# A minibinder against an Ig-like domain-containing protein

The starting design is a 68-residue minibinder that lays its third strand alongside a strand of its target, an Ig-like domain-containing protein.

Target sequence: MVWVEEHTGDGGVASGGAWDKLPTILTVACEGGGDVQVTMQSQGTEVAAFSVGCPAGTAGTGSVAMEAGIVRPGSFTITVDASSQNVRWSLTVTQPE

Starting design: RHFYNYKYIEKKPVTDSKGNEIYAEFIDYYDEDDPKKDFAFIINKDDFKKGEEYSFTFDGEIYKFKIN

Predicted complex (target, then binder):
């Protein structure tokens, strides 16, 4: 499990330890007015892409579930492209049994 | 289901395509039930350039990433 506490503006995450025998859930929350575009790559292959609206007064959330086998063993990267520097975001990556 | 007991946060270098080092936030997640530690590098736009590829080595493995 990876969780990234609140960050502002564009960012990215590089991590390892994925297991291909479990599904993978990527969840992003954001706020501050605008949106974020989120992409995830596993071993160089894009396995998820989605956007999340980021209201000014409350958090927006979005998630994607990937079946077992989609995320390959080991490393992955996640890119968060924020529409403005004022957008704050957080994310989690889980592999529930 | 993994349950993480705690995390370490520190600054560690990542390398751009020209060999320059940029320090990024490194998070090491600890799980007593899984001896292999999970980790994350957090990269803010203030620390790197859009479109630039960055790399680092962790536990003998090379990771590459880019923010568009």
């Amino acid at each position: 499990m990876v969780w990234v506490e609140e960050h502002t503006g564009d960012g990215g995450v590089a991590s390892g330890g994925a297991w291909d025998k479990l599904p993978t859930i990527l969840t992003v929350a954001c706020e501050g007015g605008g949106d974020v575009q989120v992409t995830m790559q596993s071993q160089g292959t894009e396995v998820a892409a989605f956007s999340v609206g980021c209201p000014a007064g409350t958090a927006g959330t979005g998630s994607v579930a990937m079946e077992a086998g989609i995320v390959r063993p080991g490393s992955f990267t996640i890119t968060v492209d924020a529409s403005s520097q004022n957008v704050r975001w957080s994310l989690t990556v889980t592999q529930p049994e | 289901r993994h349950f993480y007991n705690y995390k370490y946060i520190e600054k560690k270098p990542v390398t751009d395509s020209k060999g320059n080092e940029i320090y990024a936030e490194f998070i090491d997640y600890y799980d007593e039930d899984d001896p292999k530690k999970d980790f994350a590098f957090i990269i803010n736009k203030d620390d790197f350039k859009k479109g630039e590829e960055y790399s680092f080595t962790f536990d003998g493995e090379i990771y590459k990433f880019k923010i568009n």

Binder residues F39, F41, I43 and K45 run along target S15, A14, G12 and D10, held by hydrogen bonds involving the backbone. Binder loops meet the target's N-terminal segment, M1 to E5, while the binder's fifth strand rests against target A14, S75 and T77.

All structures and binding effects described here are computed predictions, not laboratory measurements. Each variant is made from, and compared with, the best design so far, called the template.

## The paired strand and its flanks

There is reason to expect that F39→H with F48→S makes binding weaker. In the template, binder F39 hydrogen-bonds through its backbone to target S15 and lies against S15 and G16, whereas binder loop residue F48 has no lasting contact. Histidine is more polar than phenylalanine and may cover this patch less well, but the variant cannot be placed reliably on the target, and either replacement could be responsible.

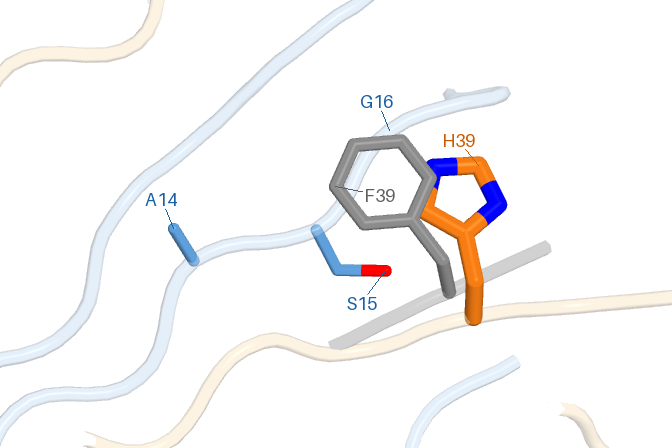
Binder F39→H, with the old side chain in gray, the new one in orange, and target A14, S15 and G16 in blue. Each close-up shows one of several predicted models, with close polar atoms joined by dashes; some don't hold up in repeat predictions, and the text doesn't count them.

Introduced into the template, Y4→A and E25→G produce a large predicted loss in binding. Binder loop residue Y4 rests on target M1 and hydrogen-bonds to its backbone, while binder E25, in the second strand, only grazes target H7. No dependable complex emerges for the variant. Alanine removes the ring and glycine tends to destabilize strands, so both packing and folding may suffer.

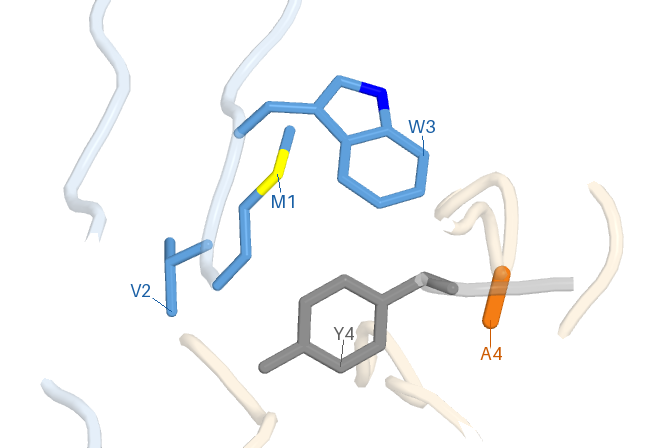
Binder Y4→A near target M1, V2 and W3, with the variant laid onto the template's pose.

For the I43→H variant, modelled binding is weaker than the template's. Binder I43, just past the third strand, shares a backbone hydrogen bond with target G12. Histidine could make that bond too, so its polar ring may simply fit less well than an aliphatic side chain, although the variant's placement is too uncertain to confirm this.

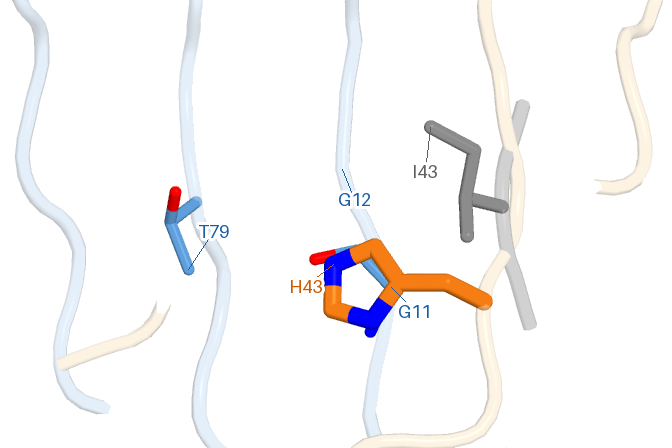
Binder I43→H beside target G11, G12 and T79.

E25→H with Y63→S is expected to make binding much weaker. Binder Y63, in the fifth strand, leans on target S75, and serine offers far less surface for such packing. The variant has no well-defined position on the target, however, and the change to binder E25, near target H7, may also contribute.

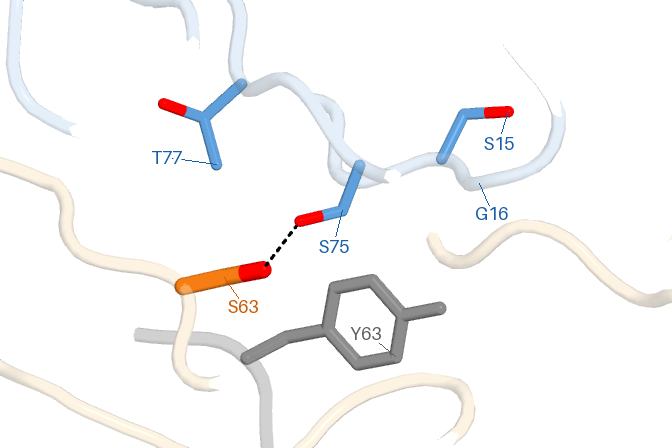
Binder Y63→S with target S15, G16, S75 and T77.

Together, K36→R and F41→Y produce a predicted gain in binding. Binder K36 brushes target G17 from a loop, and the arginine instead brushes target L22 and Q95. Tyrosine at binder position 41 keeps the backbone hydrogen bond with target A14. Elsewhere, binder F56 now meets target S15 and binder Y63 meets target G74, which suggests a closer overall fit. Neither replacement can be credited alone, and both enter the template.

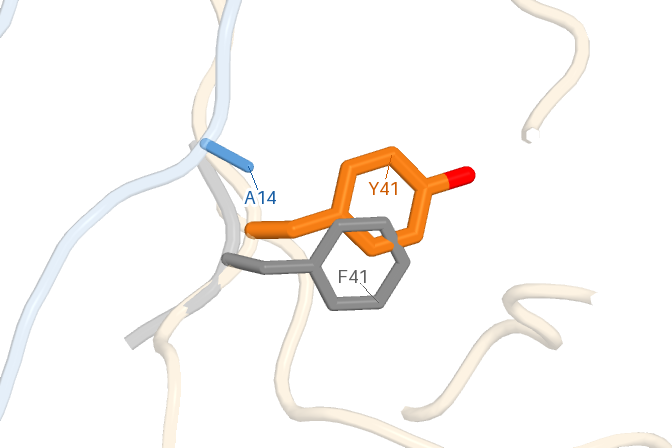
Binder F41→Y next to target A14.

## Outlying positions and the edges of the interface

The A24→S variant has computed binding on par with the template's. Neither side chain at this second-strand position stays in contact with the target, so the added hydroxyl has no evident partner there. The template keeps alanine.

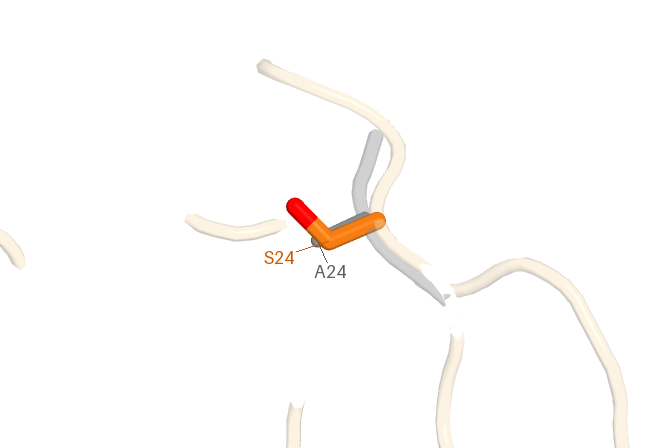
Binder A24→S, with no target residue near enough to be drawn.

There is reason to expect that D34→S with K49→I makes binding stronger. Neither loop position holds a contact with the target, before or after. Nearby, though, binder P35 settles against target W19, and binder R36 now lies against target Q95 and hydrogen-bonds to it. The benefit may be indirect, through loop shape or the removal of charges. Both replacements are carried forward, their separate contributions unknown.

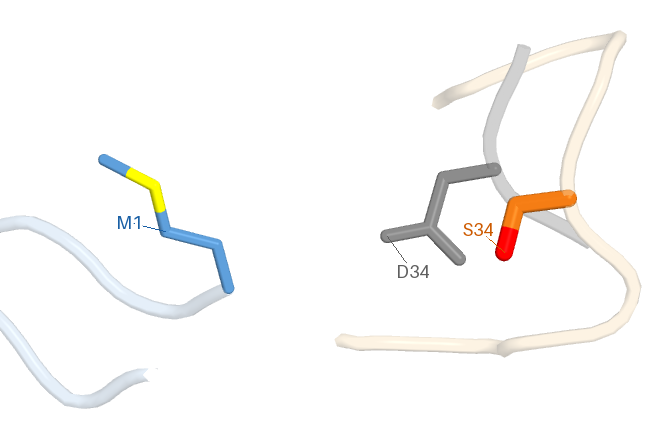
Binder D34→S, shown with target M1.

Introduced into this template, R36→Y and F65→Q produce a large predicted loss in binding. Binder R36 contacts target W19 as well as Q95, and binder F65, in the fifth strand, covers target A14 and T77. Tyrosine lacks arginine's charge and flexibility, while glutamine puts a polar amide where a hydrophobic ring sits. Either could matter, and the variant yields no trustworthy arrangement to tell them apart.

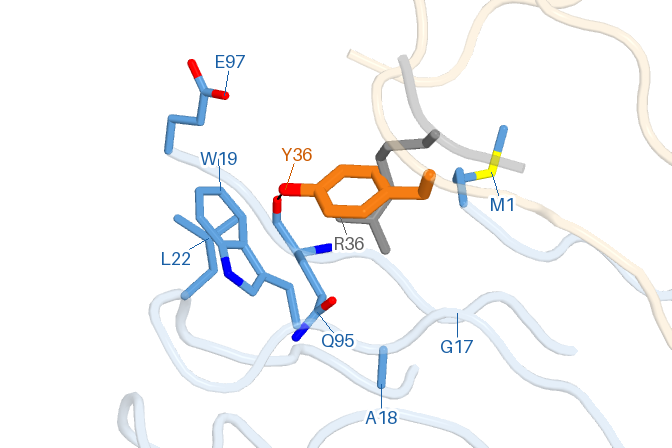
Binder R36→Y among target residues including W19, L22 and Q95.

With K7→R and I43→V, modelled binding matches the template's, and neither replacement is kept. Like lysine, arginine at binder loop position 7 rests on target W3 and forms a salt bridge with target E5. Valine retains isoleucine's backbone bond with target G12 and its packing against G12, V13 and A14. Preserving each side chain's chemical character appears to be enough here.

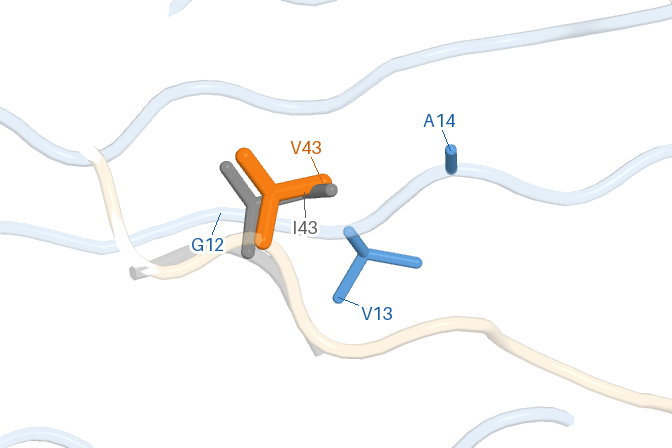
Binder I43→V against target G12, V13 and A14.

## The loops facing the target's termini

Y29→I is expected to make binding much weaker. Binder Y29 reaches from a loop to cover target V2 and W3 and hydrogen-bond to the W3 backbone. Isoleucine, shorter and without a hydroxyl, hardly reaches W3. The salt bridge from binder K7 to target E5 also disappears, as do the contacts of binder R36 with target Q95, so the tyrosine may help position this whole side of the binder.

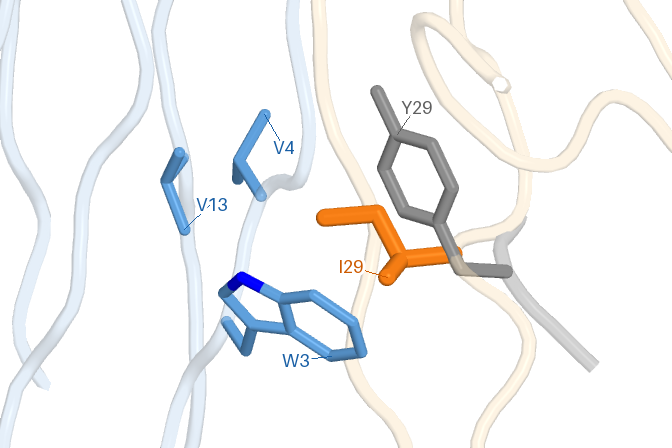
Binder Y29→I near target W3, V4 and V13, with the old binder laid onto the new pose.

Placed in the template, Y29→V produces a large computed loss in binding. Valine merely skims target M1. Binder A40 and I42 gain packing against target V2 and V4, but binder K7 leaves target W3, binder P35 leaves target W19, and binder R36 loses its hydrogen bond to target Q95. The isoleucine and valine results together suggest that hydrophobicity alone cannot replace tyrosine's reach and hydrogen bonding.

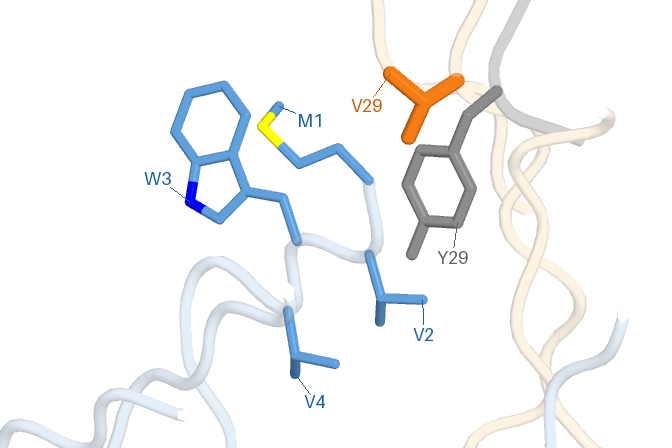
Binder Y29→V beside target M1, V2, W3 and V4.

For the R36→N variant, predicted binding is far weaker than the template's. Asparagine keeps none of arginine's contacts with target W19 and Q95. Binder P35 also comes away from W19, and at target W3, binder Y4 gains packing while binder K7 loses it. This single replacement isolates position 36, where a short, neutral side chain seems unable to span the gap.

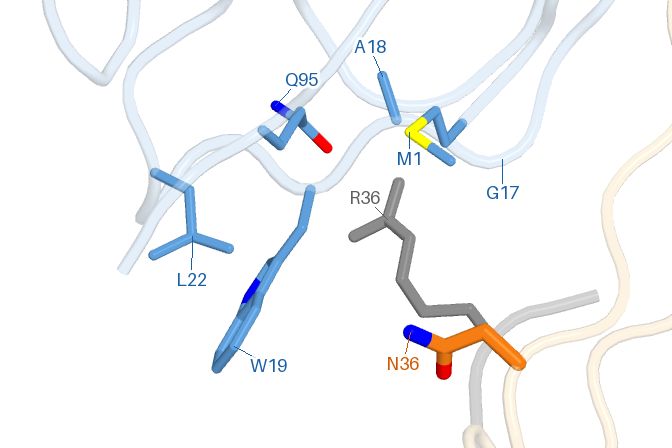
Binder R36→N with target residues including G17, W19, L22 and Q95.

## The third strand and its surroundings

There is reason to expect that D38→L with I42→L makes binding much weaker. Leucine at binder loop position 38 still touches target M1 but loses aspartate's hydrogen bond to its backbone. In the third strand, binder I42 lightly contacts target V4, H7, G12 and V13, whereas leucine settles on V4. Binder R36 gains a salt bridge with target E97, yet binder K7 and P35 part from target W3 and W19. The missing hydrogen bond is a plausible cause, though it is not tested alone.

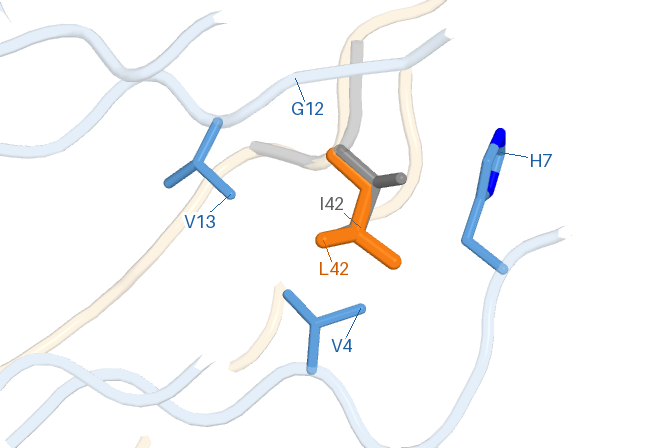
Binder I42→L among target V4, H7, G12 and V13.

Together, A40→G and Y41→R produce a large predicted loss in binding. Binder A40 lies just within reach of target V2 and V13 to S15, and binder Y41 pairs its backbone with target A14. The variant's binding geometry is unresolved. Glycine may loosen the pairing strand, and arginine may bring charge into a place better suited to an aromatic ring.

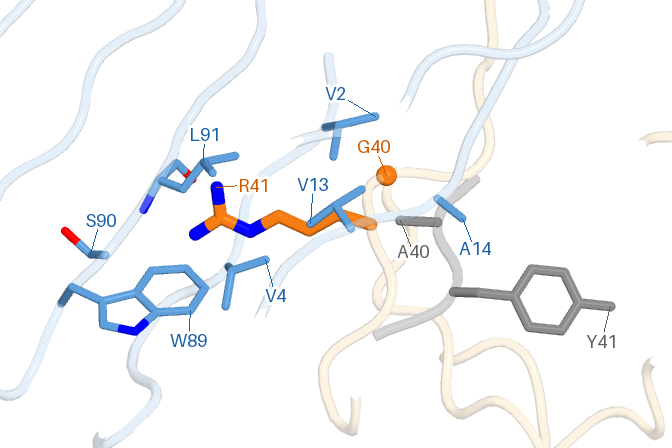
Binder A40→G and Y41→R near target residues including V2, V13 and A14, with the variant laid onto the template's pose.

The N5→E variant is modelled to bind about as well as the template. Binder loop residue N5 rests against target W3, and glutamate touches it only lightly, which suggests that this contact contributes little. Asparagine stays.

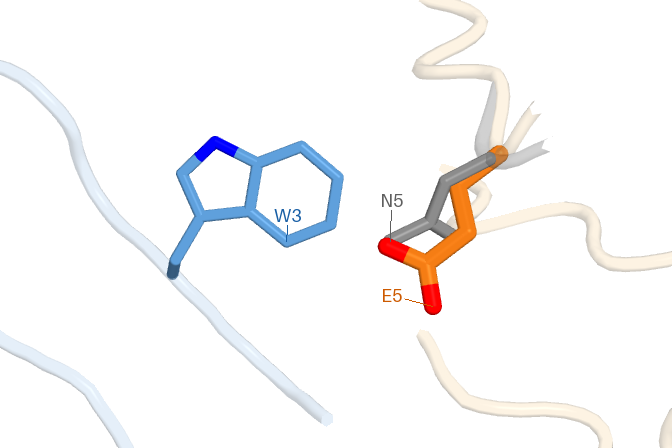
Binder N5→E next to target W3.

V14→I is expected to make binding stronger. This position, in the binder's first strand, has no persistent target contact with either side chain, but binder Y41 and F56 both gain packing against target A14. The slightly larger isoleucine may adjust the binder's internal packing, although the contacts do not reveal how. It joins the template.

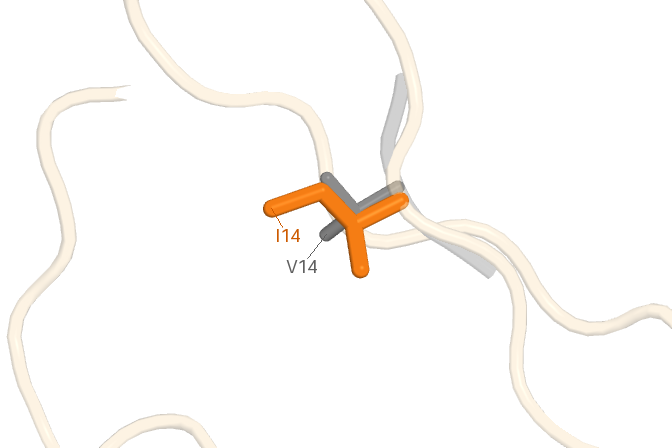
Binder V14→I, with no target residue close enough to appear.

Introduced into the template, R36→W and A40→L produce a large computed loss in binding. The variant cannot be docked with confidence. A rigid tryptophan may fail to reproduce arginine's contacts with target W19 and Q95, and leucine may crowd the space that alanine occupies beside target V2 and V13 to S15. Their effects are not separated.

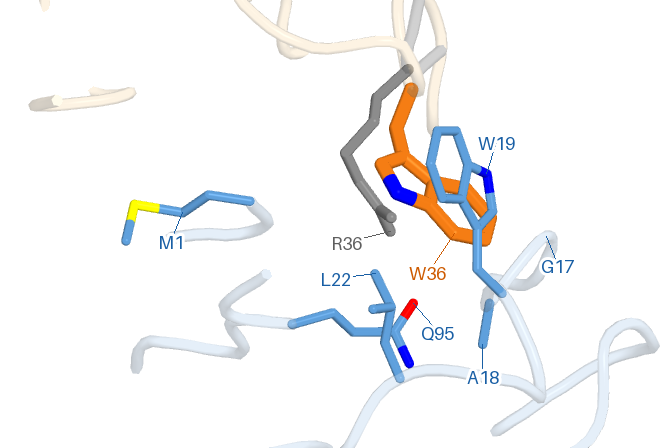
Binder R36→W near target residues including W19, L22 and Q95, with the variant laid onto the template's pose.

For the variant carrying F39→A and A40→S, predicted binding is weaker than the template's. Binder A39 keeps the backbone bond to target S15 and adds one with target M1, but the ring's packing on S15 and G16 is gone. Binder S40 presses on target V2, while binder Y29 leaves V2 and trades its hydrogen bond to target W3 for one to E5. Binder R36 also loses target W19. New packing of binder F56 and F58 on target S75 and G16 apparently does not compensate, and neither replacement is kept.

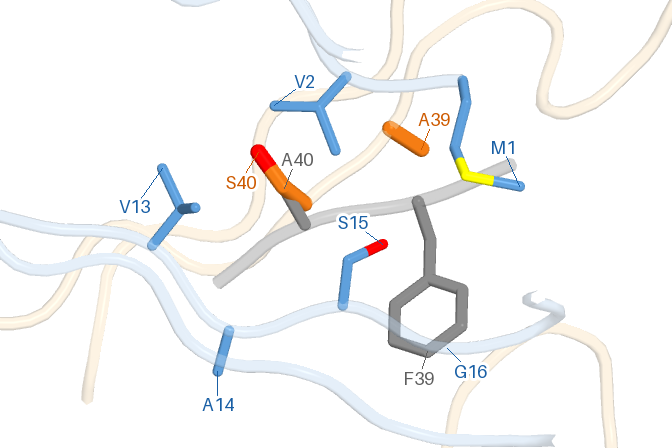
Binder F39→A and A40→S with target residues including M1, V2, S15 and G16.

## The whole interface

The best design carries V14→I, D34→S, K36→R, F41→Y and K49→I. It is predicted to bind far better than the starting design, and its interface is modelled with confidence.

Final design: RHFYNYKYIEKKPITDSKGNEIYAEFIDYYDEDSPRKDFAYIINKDDFIKGEEYSFTFDGEIYKFKIN

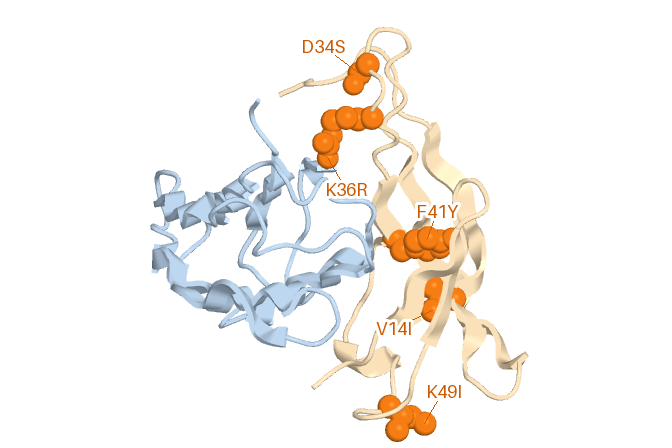
The final complex, with the target in pale blue, the binder in pale orange, and side chains that differ from the start as orange spheres.

The predictions favor a binder that follows target G12 to G16 with backbone hydrogen bonds from positions 39, 41 and 43, using aromatic side chains at 39 and 41 and isoleucine or valine at 43. The clearest side-chain preferences lie in the binder's loops: tyrosine at 29, facing target V2 and W3, and arginine at 36, reaching target W19 and Q95. Lysine or arginine serves at binder position 7.

Paired replacements give less certain support for keeping binder D38 at target M1, alanine at binder position 40, and the rings of binder Y63 and F65 against target S75 and T77. Positions away from the interface also count, as isoleucine at binder position 14 suggests. The predictions argue against short aliphatic side chains at binder position 29, asparagine at 36 and histidine at 43, and, more tentatively, against putting glycine in the strands or stripping away the rings that cover the target.